# Fitting a minibinder to a bacterial N-acetyltransferase

A tryptophan sits in a loop of this bacterial N-acetyltransferase, at a site that mixes greasy side chains with asparagines and arginines. A 92-residue minibinder meets it with two helices and a tail. The structures and outcomes here all come from modelling, with nothing measured at the bench.

Target: MSGYFRLKIDVESELELISQSRADELFDLIEDNREYLKEWLPWLDNNRYFQNTIDFIKISQIQYERNETVQFALMYKGKVAGVVGYHRIDWLNRSTSIGYWLGEQYQGKGLIAKSCSKVLDYSFGRMGLNRIEIRCATENLKSRAIPKRLGFKEEGLIREAEWLYDHFVDHVVYGMLESEWLNNDRLVINP

Starting binder: DDDEYEEEMEDMLEEAEELMEEMRELQRDGDDDENFEELQEVHREAQDLLIELVDLVDNNSSSSSVPAYSKAVDDLMYEKFMFFFGNSFAIS

Each variant is built on the incumbent, the best design so far. Substitutions are always in the binder, and the enzyme's residues are labelled as the target's.

## The helical face and its edges

The predicted effect of Gln40→His, Asp75→Glu and Met77→His on binding is a large reduction. In the incumbent, Gln40 hydrogen-bonds to target Asn46 and Asn52, Asp75 pairs with target Arg88, and Met77 rests on target Ile59 and Ile62. Polar histidine may suit those isoleucines poorly, but the variant has no reliable pose to inspect.

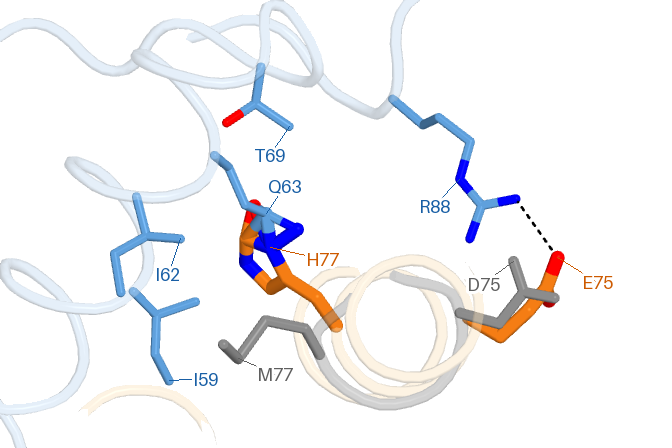
Met77→His and Asp75→Glu near target Ile59, Ile62 and Arg88, with old side chains gray, new ones orange and target residues blue. The close-ups each come from a single predicted structure, whose polar contacts are dashed; the description keeps to bonds found in a majority of the models.

If Phe36→Met, Phe84→Lys, Gly86→Leu and Ile91→Glu go ahead, the incumbent is expected to remain much the better binder. Phe36 loses its ring against target Arg48 and Tyr49, as does Phe84 against target Asn46, Asn47 and Asn52. Leucine adds bulk near target Trp43, while Ile91 has no steady contact to lose. The complex becomes uncertain.

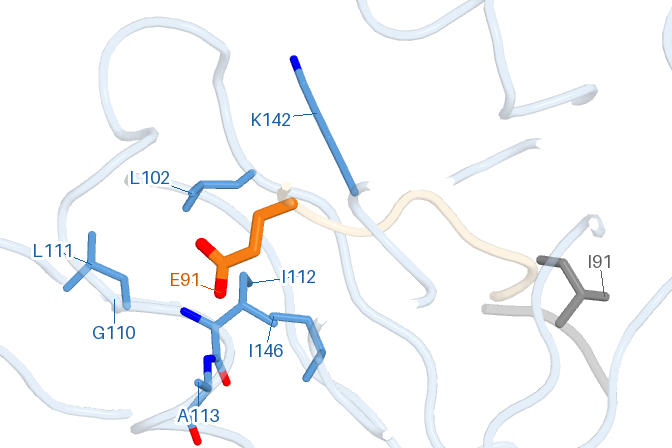
Ile91→Glu, overlaid on the incumbent's pose, near target Leu111, Ile112 and Lys142.

With Gln27→His, Phe81→His, Phe85→Leu and Asn87→Lys, much predicted affinity is lost. Gln27 and Asn87 only graze the target, but Phe81 lies against target Phe56, Ile59, Gln63 and Gln71, and Phe85 against target Trp43 and Phe56. No convincing pose emerges, plausibly because this oily patch needs large hydrophobic rings.

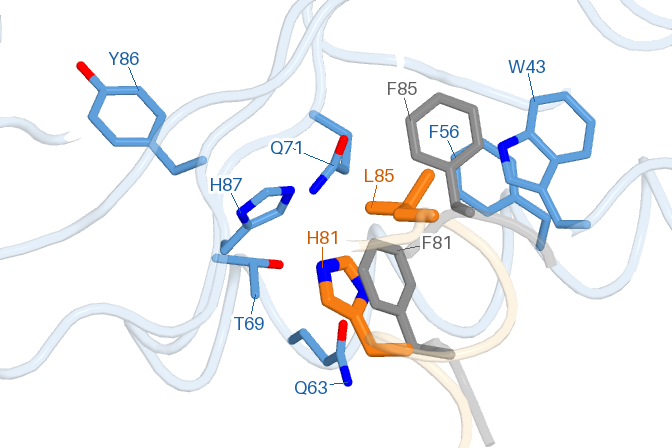
Phe81→His and Phe85→Leu beside target Trp43, Phe56 and Gln71.

The binder bearing Gln27→Asn, Phe36→Val, Leu39→Gln and Ser70→Asn is predicted to engage far less tightly than the incumbent. Positions 27 and 39 start with only glancing contact with target Asn46. Valine offers target Tyr49 less surface than Phe36, and Ser70's hydrogen bond to target Arg66 is put at risk. Without a dependable pose, the cause stays open.

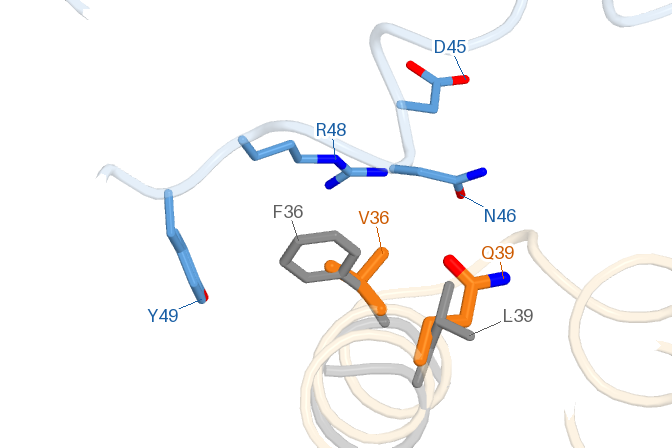
Phe36→Val and Leu39→Gln, overlaid on the incumbent's pose, near target Asn46, Arg48 and Tyr49.

## The tail and the polar rim

The variant with Asn87→Leu and Ile91→Arg is predicted to enhance affinity. Where Asn87 skimmed target Pro42 and Glu162, leucine settles against target His87 and hydrogen-bonds to it through the backbone. Arg91 makes only faint contacts, and Phe84 leaves target Asn52. Leucine looks the likelier contributor, though it is not tested alone, and both substitutions carry forward.

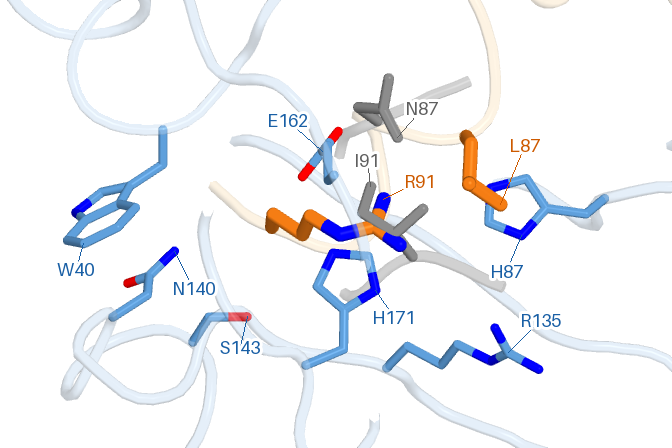
Asn87→Leu and Ile91→Arg, with the old binder overlaid on the new pose, near target Trp40, His87 and Arg135.

The computed effect of Phe36→Asp, Ser62→Gln, Asp74→Ala and Phe89→Gly is an improvement. Asp36 keeps Phe36's packing on target Arg48 and Tyr49, adding a salt bridge to the first and a hydrogen bond to the second. Ala74 gives up a salt bridge to target Arg66 but removes a negative charge near target Glu68, a possible relief.

Gly89 trades packing on target Trp101 for a backbone hydrogen bond to target His87, perhaps helped by glycine's flexibility. Position 62 stays clear of the target. All four enter the incumbent.

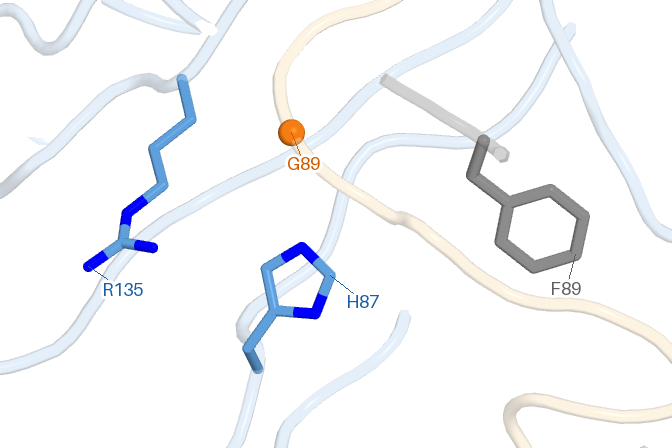
Phe89→Gly, with the old binder overlaid on the new pose, near target His87 and Arg135.

If Asp31→His, His43→Met and Phe84→Asn go ahead, the incumbent is predicted to be outperformed. His31 reaches target Asp45, where aspartate made no steady contact and would bring a like charge. Met43 surrenders histidine's hydrogen bond to target Asp55. Asn84 keeps the backbone bond to target Asn47 and replaces packing on target Asn46 with a hydrogen bond to its backbone, so a small amide seems to suit this polar loop. All three are kept.

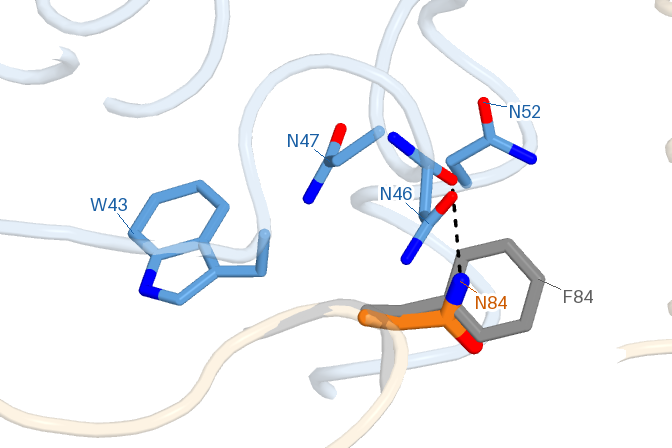
Phe84→Asn among target Trp43, Asn46, Asn47 and Asn52.

As a result of His31→Arg, Met43→Thr, Ile51→Asp and Arg91→Gln, modelled affinity falls sharply. Arg31 bonds to the backbone of target Asp45 but approaches the like charge of target Arg48, and Thr43 remains marginal. Asp51 swaps packing for a salt bridge with target Lys58, and the previously loose position 91 gains backbone bonds to target Tyr36, Tyr100 and Leu102. These gains fail to compensate, perhaps because Gln40, Gln47 and Val54 lose contacts with target Asn52, Asp55 and Ile62, respectively.

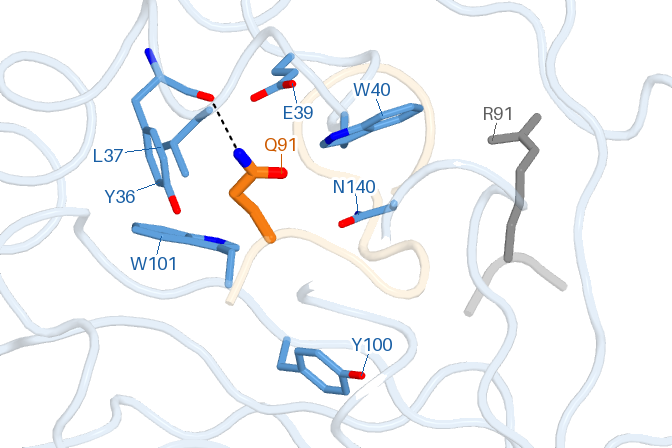
Arg91→Gln, with the old binder overlaid on the new pose, near target Tyr36, Trp40 and Tyr100.

## The aromatic pocket and neighbouring strands

The binder bearing Tyr78→Leu and Phe85→Asn is expected to hold far less tightly than the incumbent. Tyr78 hydrogen-bonds to target His87 and leans on target Arg88, while Phe85 by now nestles among target Ile30, Trp43, Phe56, Val83 and Trp101. Leucine lacks the hydroxyl, and asparagine is small and polar for such a pocket. Either could explain why no credible pose is found.

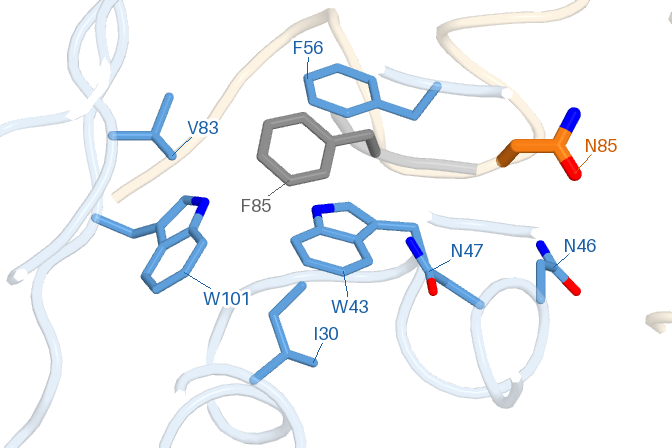
Phe85→Asn, overlaid on the incumbent's pose, among target Ile30, Trp43, Phe56, Val83 and Trp101.

The combination of Ala74→Ser, Phe83→Met, Gly89→Leu and Ala90→Lys is computed to lower affinity greatly. Ala74 is peripheral, but Phe83 packs against target Asn46, and Gly89 and Ala90 now pair backbone to backbone with target Arg135. Larger side chains may obstruct that close approach, although the variant's placement is too uncertain to tell.

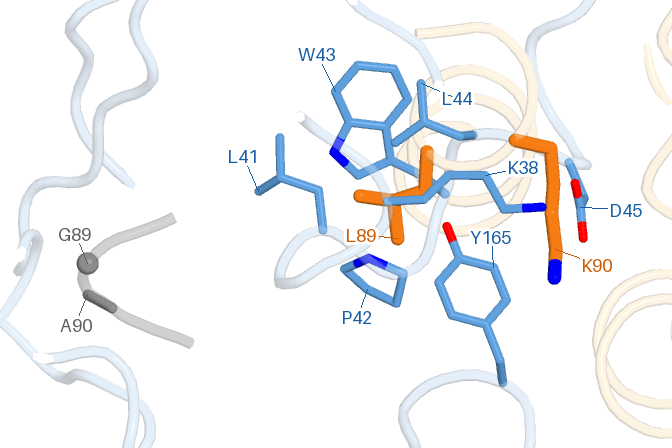
Gly89→Leu and Ala90→Lys, overlaid on the incumbent's pose, near target Leu41, Trp43 and Tyr165.

## Amides, charges and the tail

The predicted effect of Asp36→Asn, Ser88→Gly and Arg91→Phe is a steep reduction in binding. Neutral Asn36 loses both the salt bridge to target Arg48 and the hydrogen bond to target Tyr49, which suggests that aspartate's charge matters. Position 88 remains marginal, and Phe91 finds new packing on target Leu37 and Trp40. Elsewhere, Ser70 and Met77 lose contacts with target Arg66.

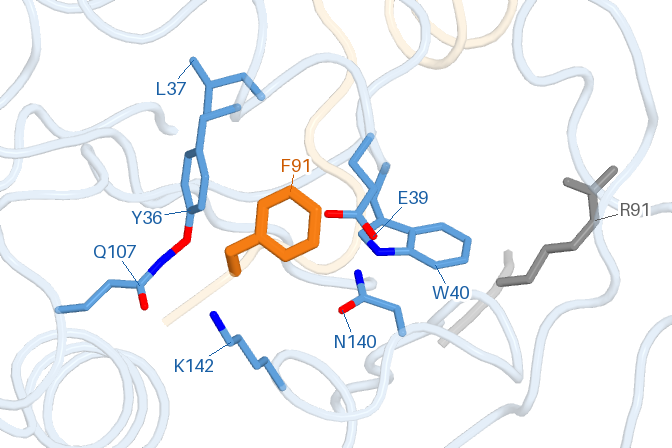
Arg91→Phe, with the old binder overlaid on the new pose, beside target Leu37 and Trp40.

If Gln40→Asn and Lys80→Phe go ahead, the incumbent is expected to stay the better binder. Asn40 still meets target Tyr49 and Asn52, and Phe80 still touches target Ile59, so local contacts do not explain the decline. It may reflect hydrogen bonds lost from Asp36 to target Tyr49 and from Asn84 to target Asn46, though others form.

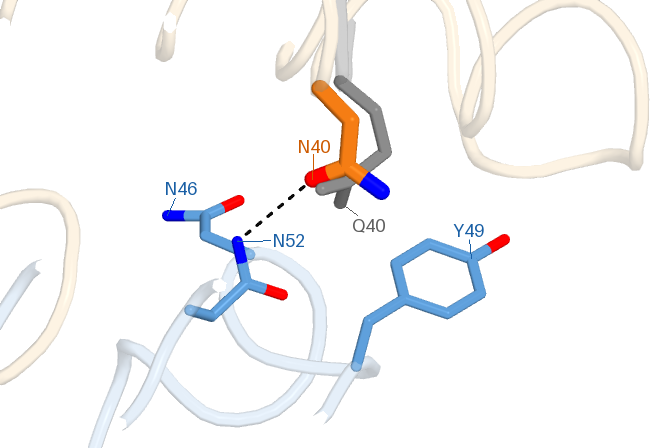
Gln40→Asn beside target Asn46, Tyr49 and Asn52.

Through Gln40→Met, Leu87→Phe and Ser88→Gly, a great deal of predicted affinity is lost. Methionine cannot reproduce Gln40's hydrogen bond to target Asn52, and phenylalanine may crowd leucine's seat against target Gly85, His87 and Gly99. Ser88 only brushes target Leu41. No trustworthy pose is available to test these ideas.

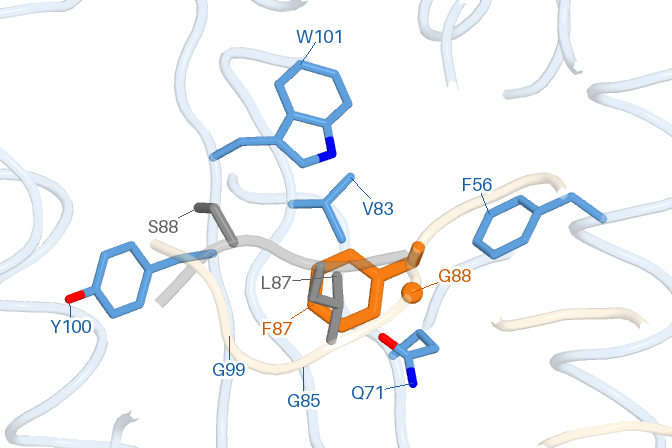
Leu87→Phe and Ser88→Gly, overlaid on the incumbent's pose, near target Gly85, Gly99 and Trp101.

The binder bearing Leu39→Arg, Val54→Gln and Asn84→Gln is modelled as engaging much less tightly. Arg39 turns a faint contact with target Asn46 into a hydrogen bond, and Gln54 exchanges packing on target Ile62 for a bond to target Arg66. The longer Gln84 bonds to the backbone of target Asn52 instead of Asn46. Gln47 and Ile51 also come away from target Ile59 and Lys58, so the new bonds may cost too much packing.

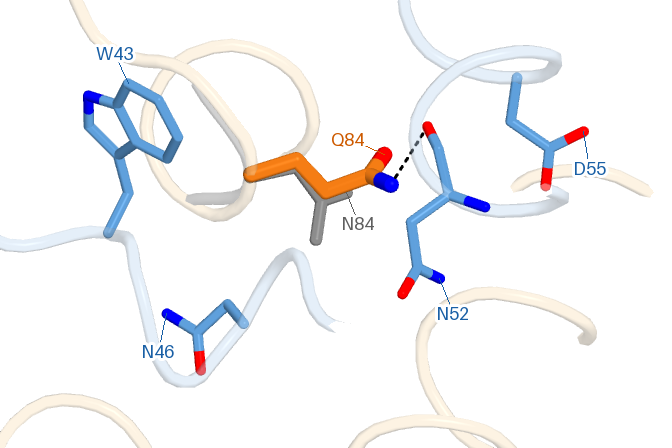
Asn84→Gln near target Trp43, Asn46, Asn52 and Asp55.

The variant with Gln27→Lys and Arg91→Pro is predicted to lower affinity markedly. Gln27 merely skirts target Pro42 and Asn46, and Arg91 has no steady partner. Proline could constrain the tail, but the contacts do not account for the loss of a reliable pose.

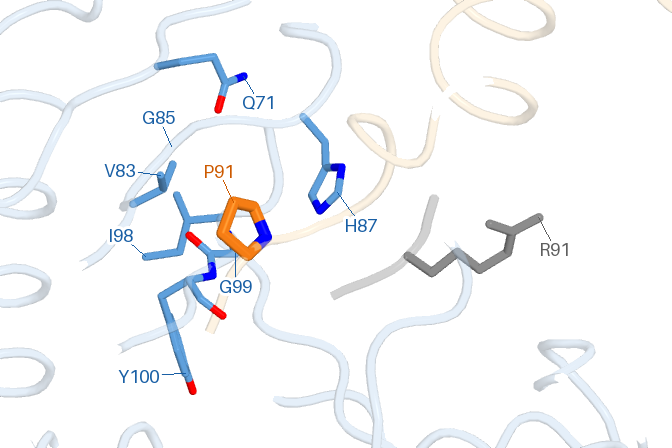
Arg91→Pro, overlaid on the incumbent's pose, near target Gly85, His87 and Tyr100.

The computed effect of Asp2→Glu and Gln27→Lys is a large reduction, again with no dependable pose. Asp2 has no steady target contact and changes conservatively, so suspicion falls on Lys27, for reasons the contacts do not reveal.

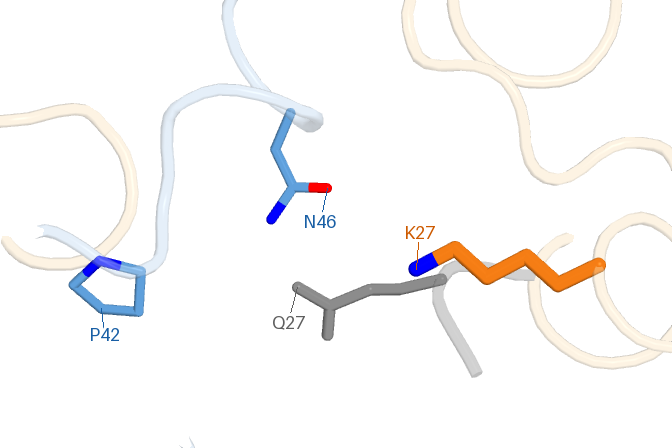
Gln27→Lys, overlaid on the incumbent's pose, near target Pro42 and Asn46.

If Asp75→Lys, Phe85→Gly, Leu87→Phe and Ala90→Gly go ahead, the incumbent is predicted to bind far better. Lysine puts a positive charge where Asp75 pairs with target Arg88, and Gly85 leaves no side chain for the aromatic pocket. Position 87 grows bulkier, and Gly90 may loosen the backbone pairing with target Arg135. The variant cannot be placed with confidence.

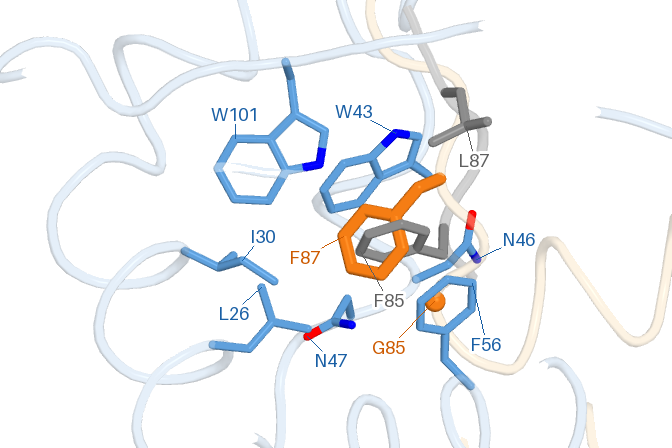
Phe85→Gly and Leu87→Phe near target Ile30, Trp43, Phe56 and Trp101.

## The interface as a whole

The best design carries Asp31→His, Phe36→Asp, His43→Met, Ser62→Gln, Asp74→Ala, Phe84→Asn, Asn87→Leu, Phe89→Gly and Ile91→Arg. Its interface is confidently modelled, and it is predicted to bind far better than the starting design.

Final binder: DDDEYEEEMEDMLEEAEELMEEMRELQRDGHDDENDEELQEVMREAQDLLIELVDLVDNNSQSSSVPAYSKAVADLMYEKFMFNFGLSGARS

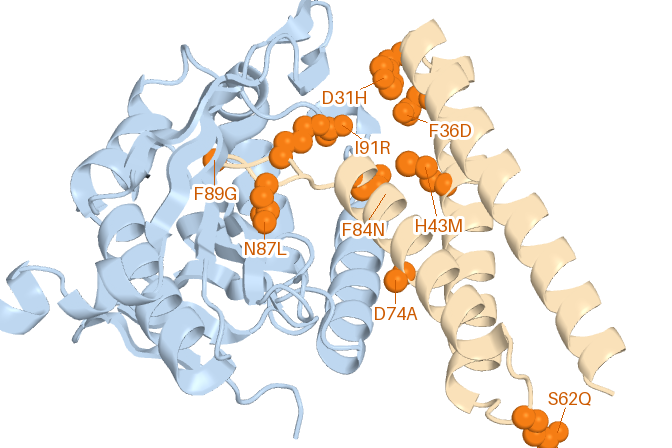
The final complex, with the target pale blue, the binder pale orange and side chains that differ from the start as orange spheres.

Because substitutions arrive in groups, preferences at single positions are inferences. The predictions favor aromatic rings at binder positions 78, 81 and 85, with Phe85 in the pocket lined by target Trp43, Phe56 and Trp101. They favor leucine at 87, small residues at 89 and 90 for backbone pairing with target Arg135, and hydrophobic packing from 51, 54 and 77 along the target helix bearing Lys58 and Ile62.

Around that core, they favor aspartates at 36, 58 and 75, facing target Arg48, Arg66 and Arg88, with glutamine at 40 and asparagine at 84 for the target's asparagines. They argue against shrinking Phe85, enlarging Leu87, replacing Gln27, or giving up established packing for extra hydrogen bonds.